# Reading a nanobody interface with a DUF86 protein

The starting design was a 120-residue nanobody set against a bacterial DUF86 domain-containing protein, covering a loop and the helices on either side. All structures and binding effects here are model predictions, and experiments might show something different.

Target: MSRSLKLYLEDILNSIRKIKSYTNQMTQAELSEDELKFDAVVYNLQIIGEATKNIPEDIRDRQIHIEWKKIIALRNIITHAYFSIDDEIVWDIIQTKLDPLKTCIELILKTENLEDNNEL

Starting nanobody: EVQLLESGGGEVQPGGSLRLSCAASGFTFSDSWMSWYRQAPGKQREWVSVINDEGFILYAESVKGRFTISRDNAKNTLYLQMSSLRAEDTAVYYCARHEKLGRRQAEKSWGQGTLVTVKP

This is the structural model for those sequences.
Amino acid sequence: MSRSLKLYLEDILNSIRKIKSYTNQMTQAELSEDELKFDAVVYNLQIIGEATKNIPEDIRDRQIHIEWKKIIALRNIITHAYFSIDDEIVWDIIQTKLDPLKTCIELILKTENLEDNNEL
Amino acid sequence: EVQLLESGGGEVQPGGSLRLSCAASGFTFSDSWMSWYRQAPGKQREWVSVINDEGFILYAESVKGRFTISRDNAKNTLYLQMSSLRAEDTAVYYCARHEKLGRRQAEKSWGQGTLVTVKP
Repeated sequence: MSRSLKLYLEDILNSIRKIKSYTNQMTQAELSEDELKFDAVVYNLQIIGEATKNIPEDIRDRQIHIEWKKIIALRNIITHAYFSIDDEIVWDIIQTKLDPLKTCIELILKTENLEDNNEL
Repeated sequence: EVQLLESGGGEVQPGGSLRLSCAASGFTFSDSWMSWYRQAPGKQREWVSVINDEGFILYAESVKGRFTISRDNAKNTLYLQMSSLRAEDTAVYYCARHEKLGRRQAEKSWGQGTLVTVKP
């Protein structure tokens, strides 16, 4: 149970790290023109969206500091983004939404004792 | 034929408010992702906000907390409530409808725009 949650949260963090690595020092125009990197970014956004769906609702009752409306809105946009999302929206997500999400996910891992409690 | 008609632009003092409307026809509005974009003189068009068919919303960081996007599916109308306006918000504001075409970048239908001027 908690092992499964930990794996989803780590998948989110790993995909954020990959997106930031792929787009490091790029401009929006450069990303829009790089089909391979753009596809890799979108692929990792889909992983984030799917993994975020697996965060149980009871976590919301325990994690009152987390801005859940923002996470849910981001997840929904990402999961419906397959060829519906613009490169401008993708760029904004990269520049402004991923770091706040990362902070939230790290806080959940810490406060749910998932970093220290790795029992099977 | 898809038609999008923006209205509600005008001149306003800094700190003021305006409400933009976009009347839509020629497509199933309730099934569409809808966005606002803006273009300041001499600048590239930039994304402002998106609302999807389920009512989930993202904002560009520059307008978050000041602008509110909404839709009325019964009236086929998209809205942008703008408050705490600043000189840098001066732009032509465009309504856009996103098509889901299974492509890397969704095609959009555009309105003609409505001018918002925030006097210094």

Residues are numbered sequentially along each chain, not by an antibody scheme. The nanobody's CDR2 lay along the target helix carrying N76 and I77, while CDR1 and CDR3 met the target loop running from Y82 to D86. The framework joined in too, with its W47 resting on target I89 and D92.

Each mutant was made from, and compared with, the best design so far, called the reference.

## The CDRs around the target's loop and helix

The first mutation, H98I, replaced a CDR3 histidine that hydrogen-bonded to the backbone of target S84. Carrying it, the binder was predicted to be severely impaired in binding relative to the reference. It could not be placed reliably on the target, possibly because isoleucine's side chain cannot make that bond.

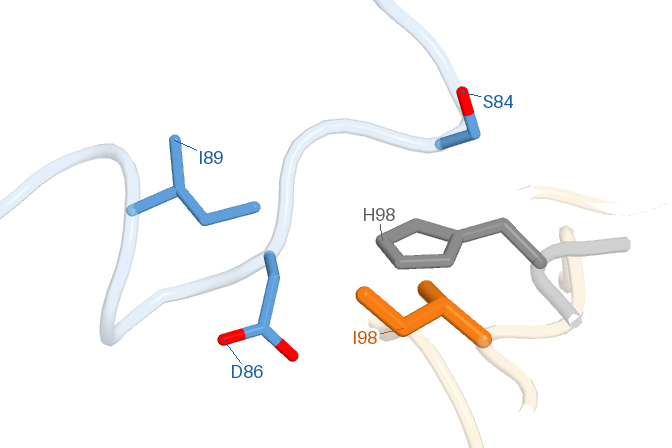
H98I near target S84, D86 and I89, with the old side chain gray, the new one orange and target residues blue. Each close-up shows one of several predicted models, with close polar atoms joined by dashes; the description keeps to bonds found in a majority of the models.

In CDR2, N52H changed an asparagine that hydrogen-bonded to target N76 and leaned on target I77. The mutation was likely to be highly detrimental to binding. No dependable pose emerged, and the ring may be too bulky this close to the helix.

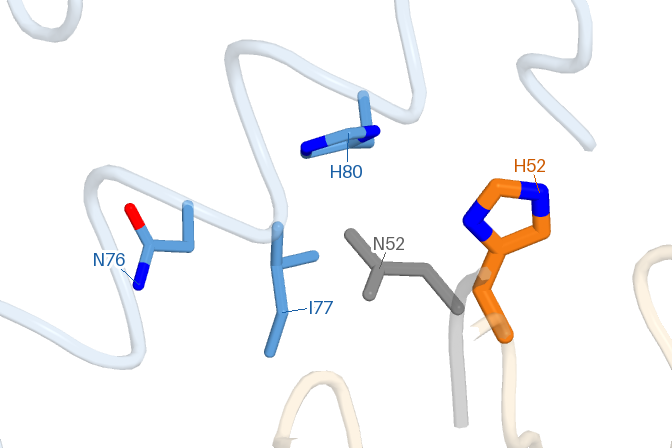
N52H beside target N76, I77 and H80.

G102I added a side chain to a CDR3 glycine that grazed target F83. Per the model, binding moved downward. The mutant's placement was uncertain, but a branched residue may restrict a turn that glycine makes easily.

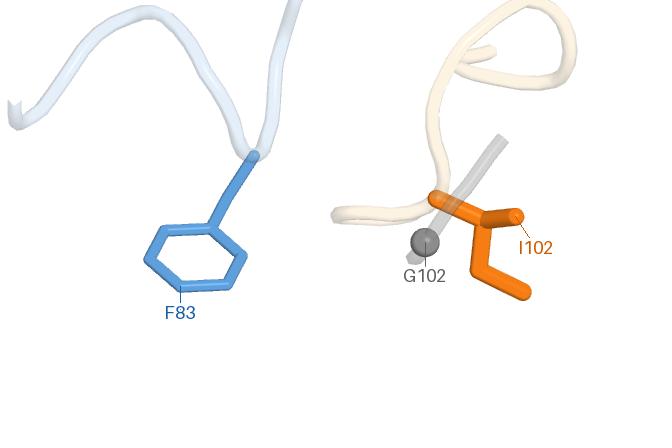
G102I beside target F83.

Next door, R103P replaced an arginine with no lasting target contact. With proline there, predicted binding was essentially unchanged. The ring brushed target Y82, F83 and I85, suggesting that this position needed neither charge nor much flexibility.

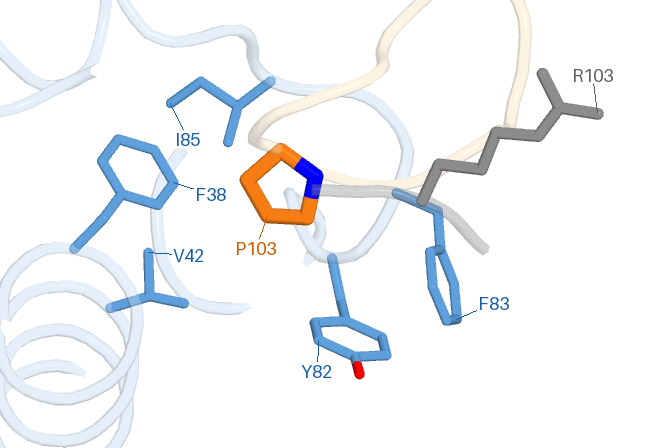
R103P near target Y82, F83 and I85, with the old binder laid onto the new pose.

A106Y enlarged a CDR3 alanine that sat against target S84. It was expected to be very harmful to binding. The complex was no longer modelled with confidence, perhaps because a space suited to a methyl group could not hold tyrosine.

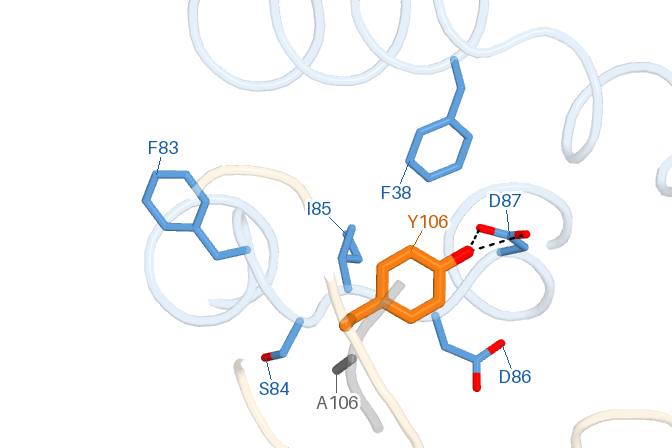
A106Y with target F38 and F83 through D87.

F56L altered a CDR2 phenylalanine lying across target I72, A73 and N76. Modelled binding fell. There was no trustworthy pose to explain why, though hydrophobicity alone was apparently not enough here.

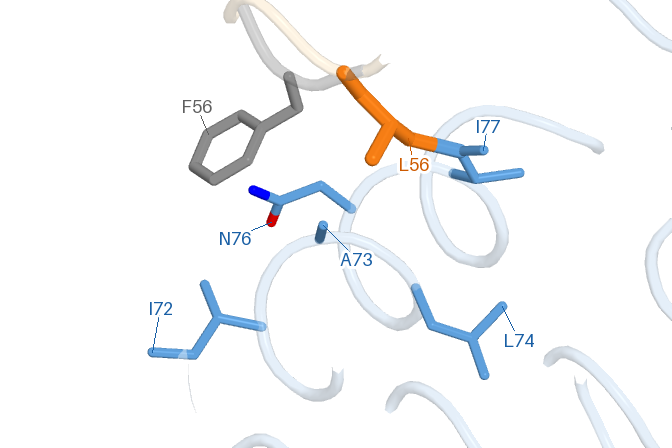
F56L near target I72, A73, N76 and I77.

W33N replaced the CDR1 tryptophan that covered target I77, H80 and S84. With asparagine, the binder was predicted to bind far more weakly. Its position was unresolved, and a small amide probably cannot replace a broad ring spanning helix and loop.

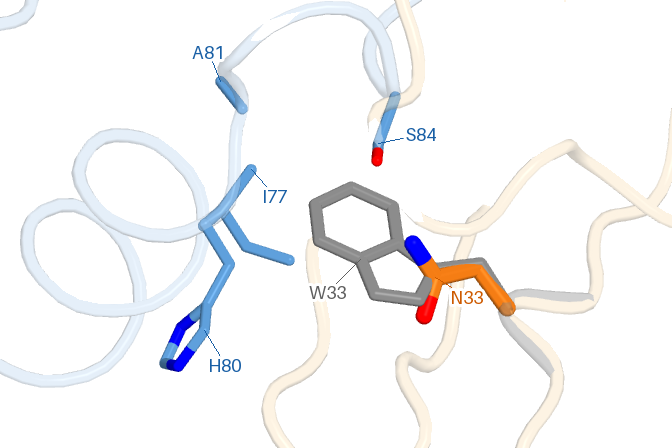
W33N, laid onto the earlier pose, near target I77, H80, A81 and S84.

## The edge of CDR2

I57L reshaped a side chain that only skimmed target A73. It was likely neutral for binding, and the starting design remained the reference. Leucine made glancing contact with target A73 and I77, so the exact hydrophobic shape seemed to matter little.

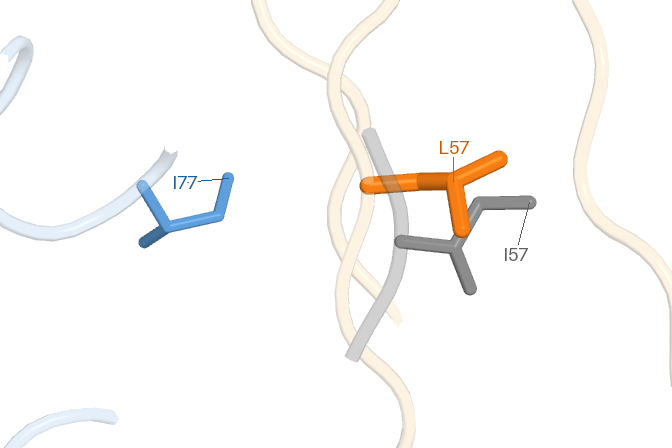
I57L beside target I77.

I57E put a negative charge in place of the same lightly engaged isoleucine. Per the model, binding moved upward, and this mutant became the reference. Glutamate still only skimmed target A73, so the contacts did not explain the gain. A charged group may simply suit a position at the edge of the interface.

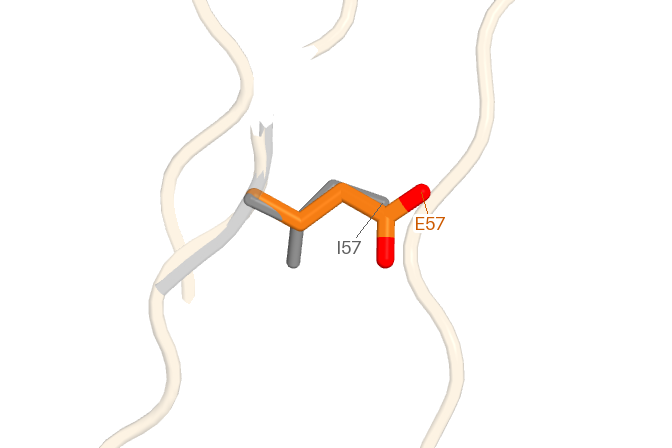
I57E, with no target residue near enough to draw.

## CDR3 near the target's F83 and D87

Q105K replaced a glutamine hydrogen-bonded to target D87. Carrying lysine, the binder was about level with the reference in predicted binding. Only a faint contact with target D87 remained, though attraction between opposite charges may have offset the lost bond.

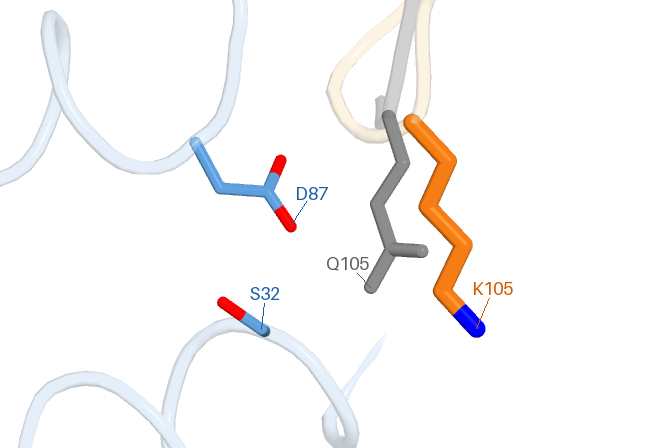
Q105K near target S32 and D87.

G102I was then tested in the I57E background, where the glycine lightly touched target Y82 and F83. It was likely detrimental to binding. Isoleucine made only the same light contacts, while the binder's R104 lost its packing against target E35. That fits the idea that glycine helps CDR3 adopt a useful shape.

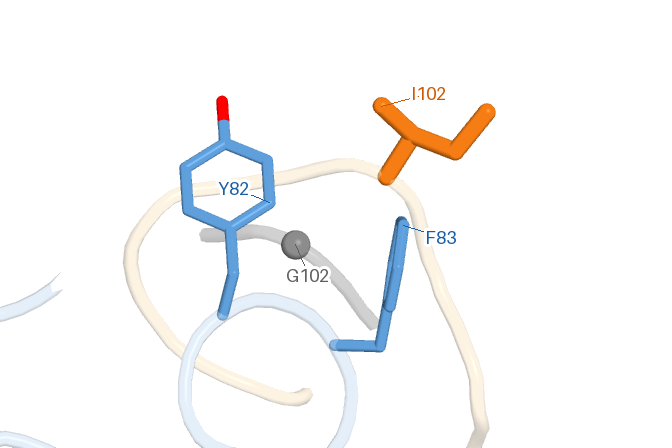
G102I near target Y82 and F83.

Q105N kept the amide that bonded to target D87 but shortened its side chain by one carbon. Computed binding rose, making I57E/Q105N the reference. Asparagine nestled against target D86 and D87 and hydrogen-bonded to both the backbone and side chain of the latter. The binder's R104 gained a salt bridge to target D87, and its W47 a backbone hydrogen bond to target E88. The shorter amide seemed to allow a closer fit, outweighing packing lost by binder residues V50, N52 and R104.

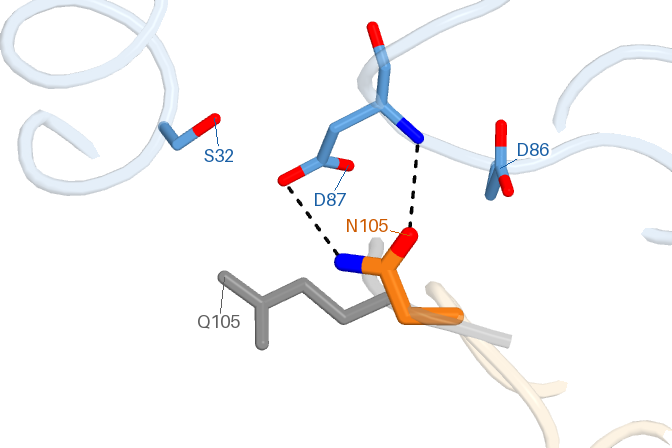
Q105N near target S32, D86 and D87.

## Polar contacts in CDR3 and CDR2

H98I was applied to this reference, whose histidine still bonded to the backbone of target S84. The resulting binder was predicted to be impaired in binding. Isoleucine scarcely reached that serine, and the binder's W33 lost its packing on it too. New contacts in CDR2 apparently could not make up for a looser hold on the loop.

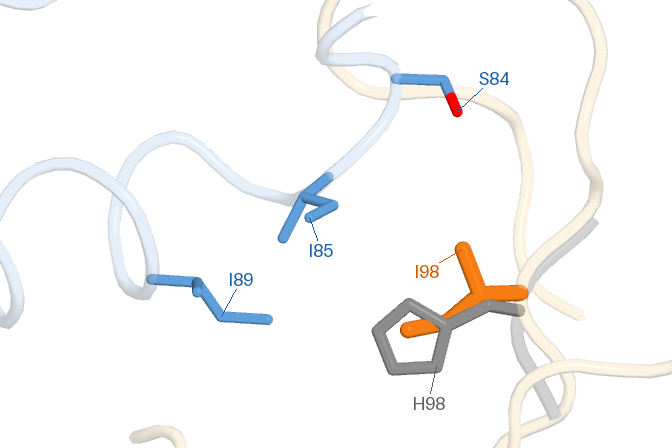
H98I near target S84, I85 and I89.

N52Y exchanged the asparagine bonded to target N76 for a large aromatic residue. It was expected to hurt binding. Tyrosine lay against target I77 without making the bond, while the binder's W33 lost contact with target I77 and I85, and its E54 stopped bonding to target N76. The ring may have crowded its neighbors.

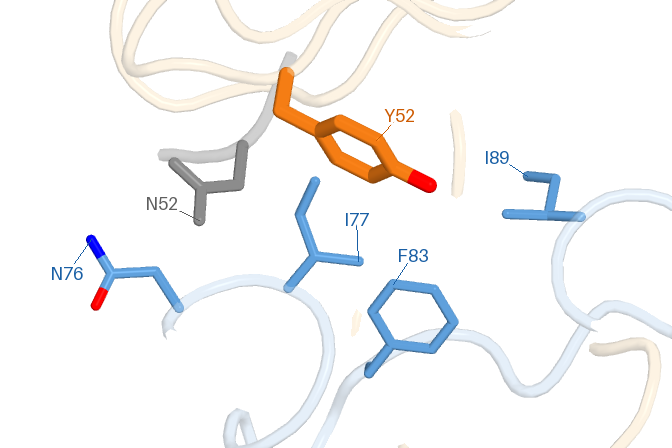
N52Y near target N76, I77, F83 and I89.

N105E put an acid where asparagine had engaged target D86 and D87. In the model, binding went down. Those contacts disappeared, and the glutamate ended up near target E88. Repulsion from this acidic stretch was the likely cause.

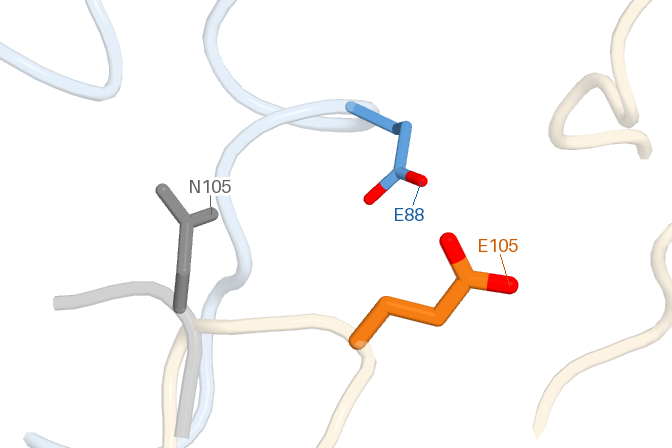
N105E near target E88, with the old binder laid onto the new pose.

N52I swapped the amide bonded to target N76 for a branched hydrocarbon. With it, the binder's predicted binding was greatly weakened. Like tyrosine, isoleucine settled on target I77 while the binder's W33 lost its packing on target I77 and I85. Together with N52H, this suggested a need for a compact polar residue.

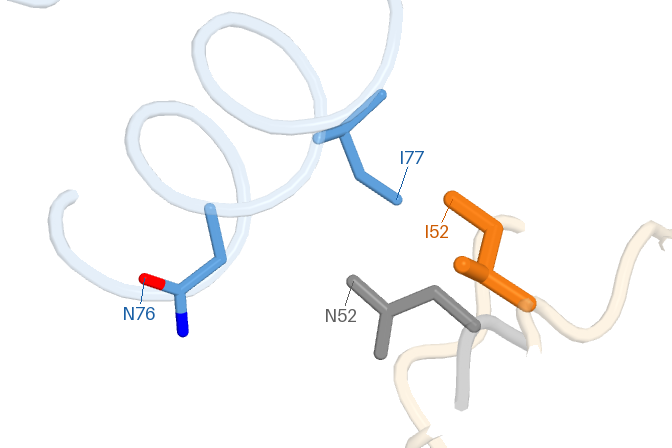
N52I beside target N76 and I77.

R104Q replaced an arginine that hydrogen-bonded to the backbone of target S32, rested on target F38 and formed a salt bridge with target D87. It was likely to be strongly detrimental to binding. Glutamine kept no stable target contact, presumably lacking both the reach and the charge to link those sites.

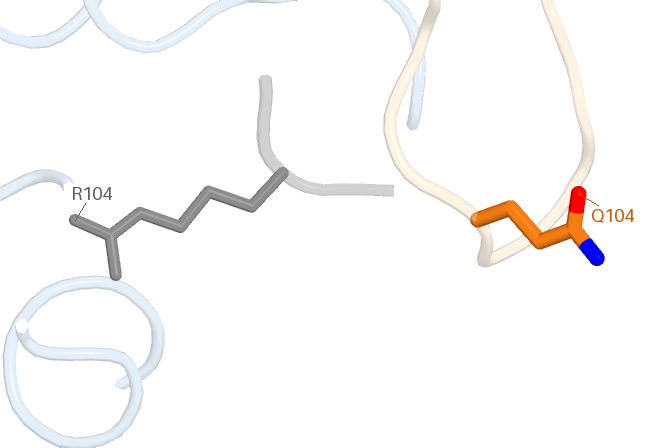
R104Q, with the old binder laid onto the new pose.

## CDR2 along the helix

F56D put a short acid in place of the ring lying on target I72, A73 and N76. Per the model, binding moved sharply upward, and the mutation was kept. Aspartate fitted against target A73, N76 and I77 and hydrogen-bonded to that asparagine, while the binder's N52 and E54 gave up their own bonds to it. A close approach between the positive charges of binder K64 and target K70 also disappeared. A direct polar contact, which neither phenylalanine nor leucine could offer, may have seated CDR2 more favorably.

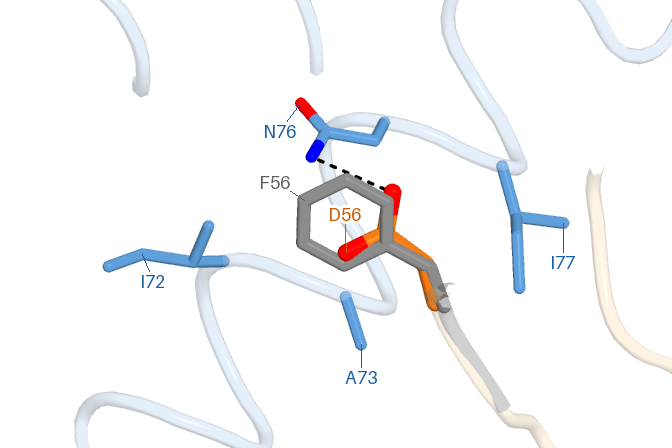
F56D near target I72, A73, N76 and I77.

## What this surface wants from a binder

The best design carried F56D/I57E/Q105N. It was predicted to bind far better than the start, with a confidently modelled interface.

Final nanobody: EVQLLESGGGEVQPGGSLRLSCAASGFTFSDSWMSWYRQAPGKQREWVSVINDEGDELYAESVKGRFTISRDNAKNTLYLQMSSLRAEDTAVYYCARHEKLGRRNAEKSWGQGTLVTVKP

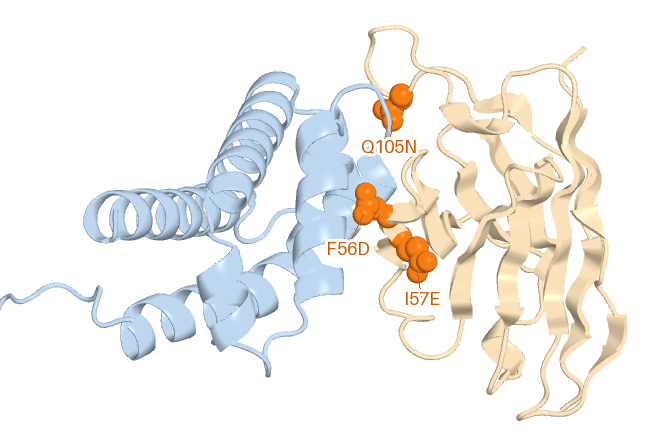
The final complex, with the target pale blue, the binder pale orange and side chains that differ from the start as orange spheres.

The predictions favor large hydrophobic side chains over the target's isoleucines, with binder W33 on target I77 and I85, binder W47 on target I89, and binder L58 on target I77 and I93. Around them, binder Y37 and K108 held target D86, and binder Y59 and E61 held target K97. Of these positions only W33 was mutated, so the case for the others rests on their contacts.

In CDR3, the predictions favor well-placed polar groups: histidine at 98 for the backbone of target S84, a long cation at 104 reaching target S32, F38 and D87, and a short neutral amide at 105 for target D87. In CDR2, they favor aspartate at 56 facing target N76 and, for less clear reasons, glutamate at 57.

Binder position 103 tolerated proline, but the predictions argue against extra bulk at 52, 102 or 106, against giving up the broad ring at 33, and against an acid at 105 facing the target's acidic stretch from D86 to E88.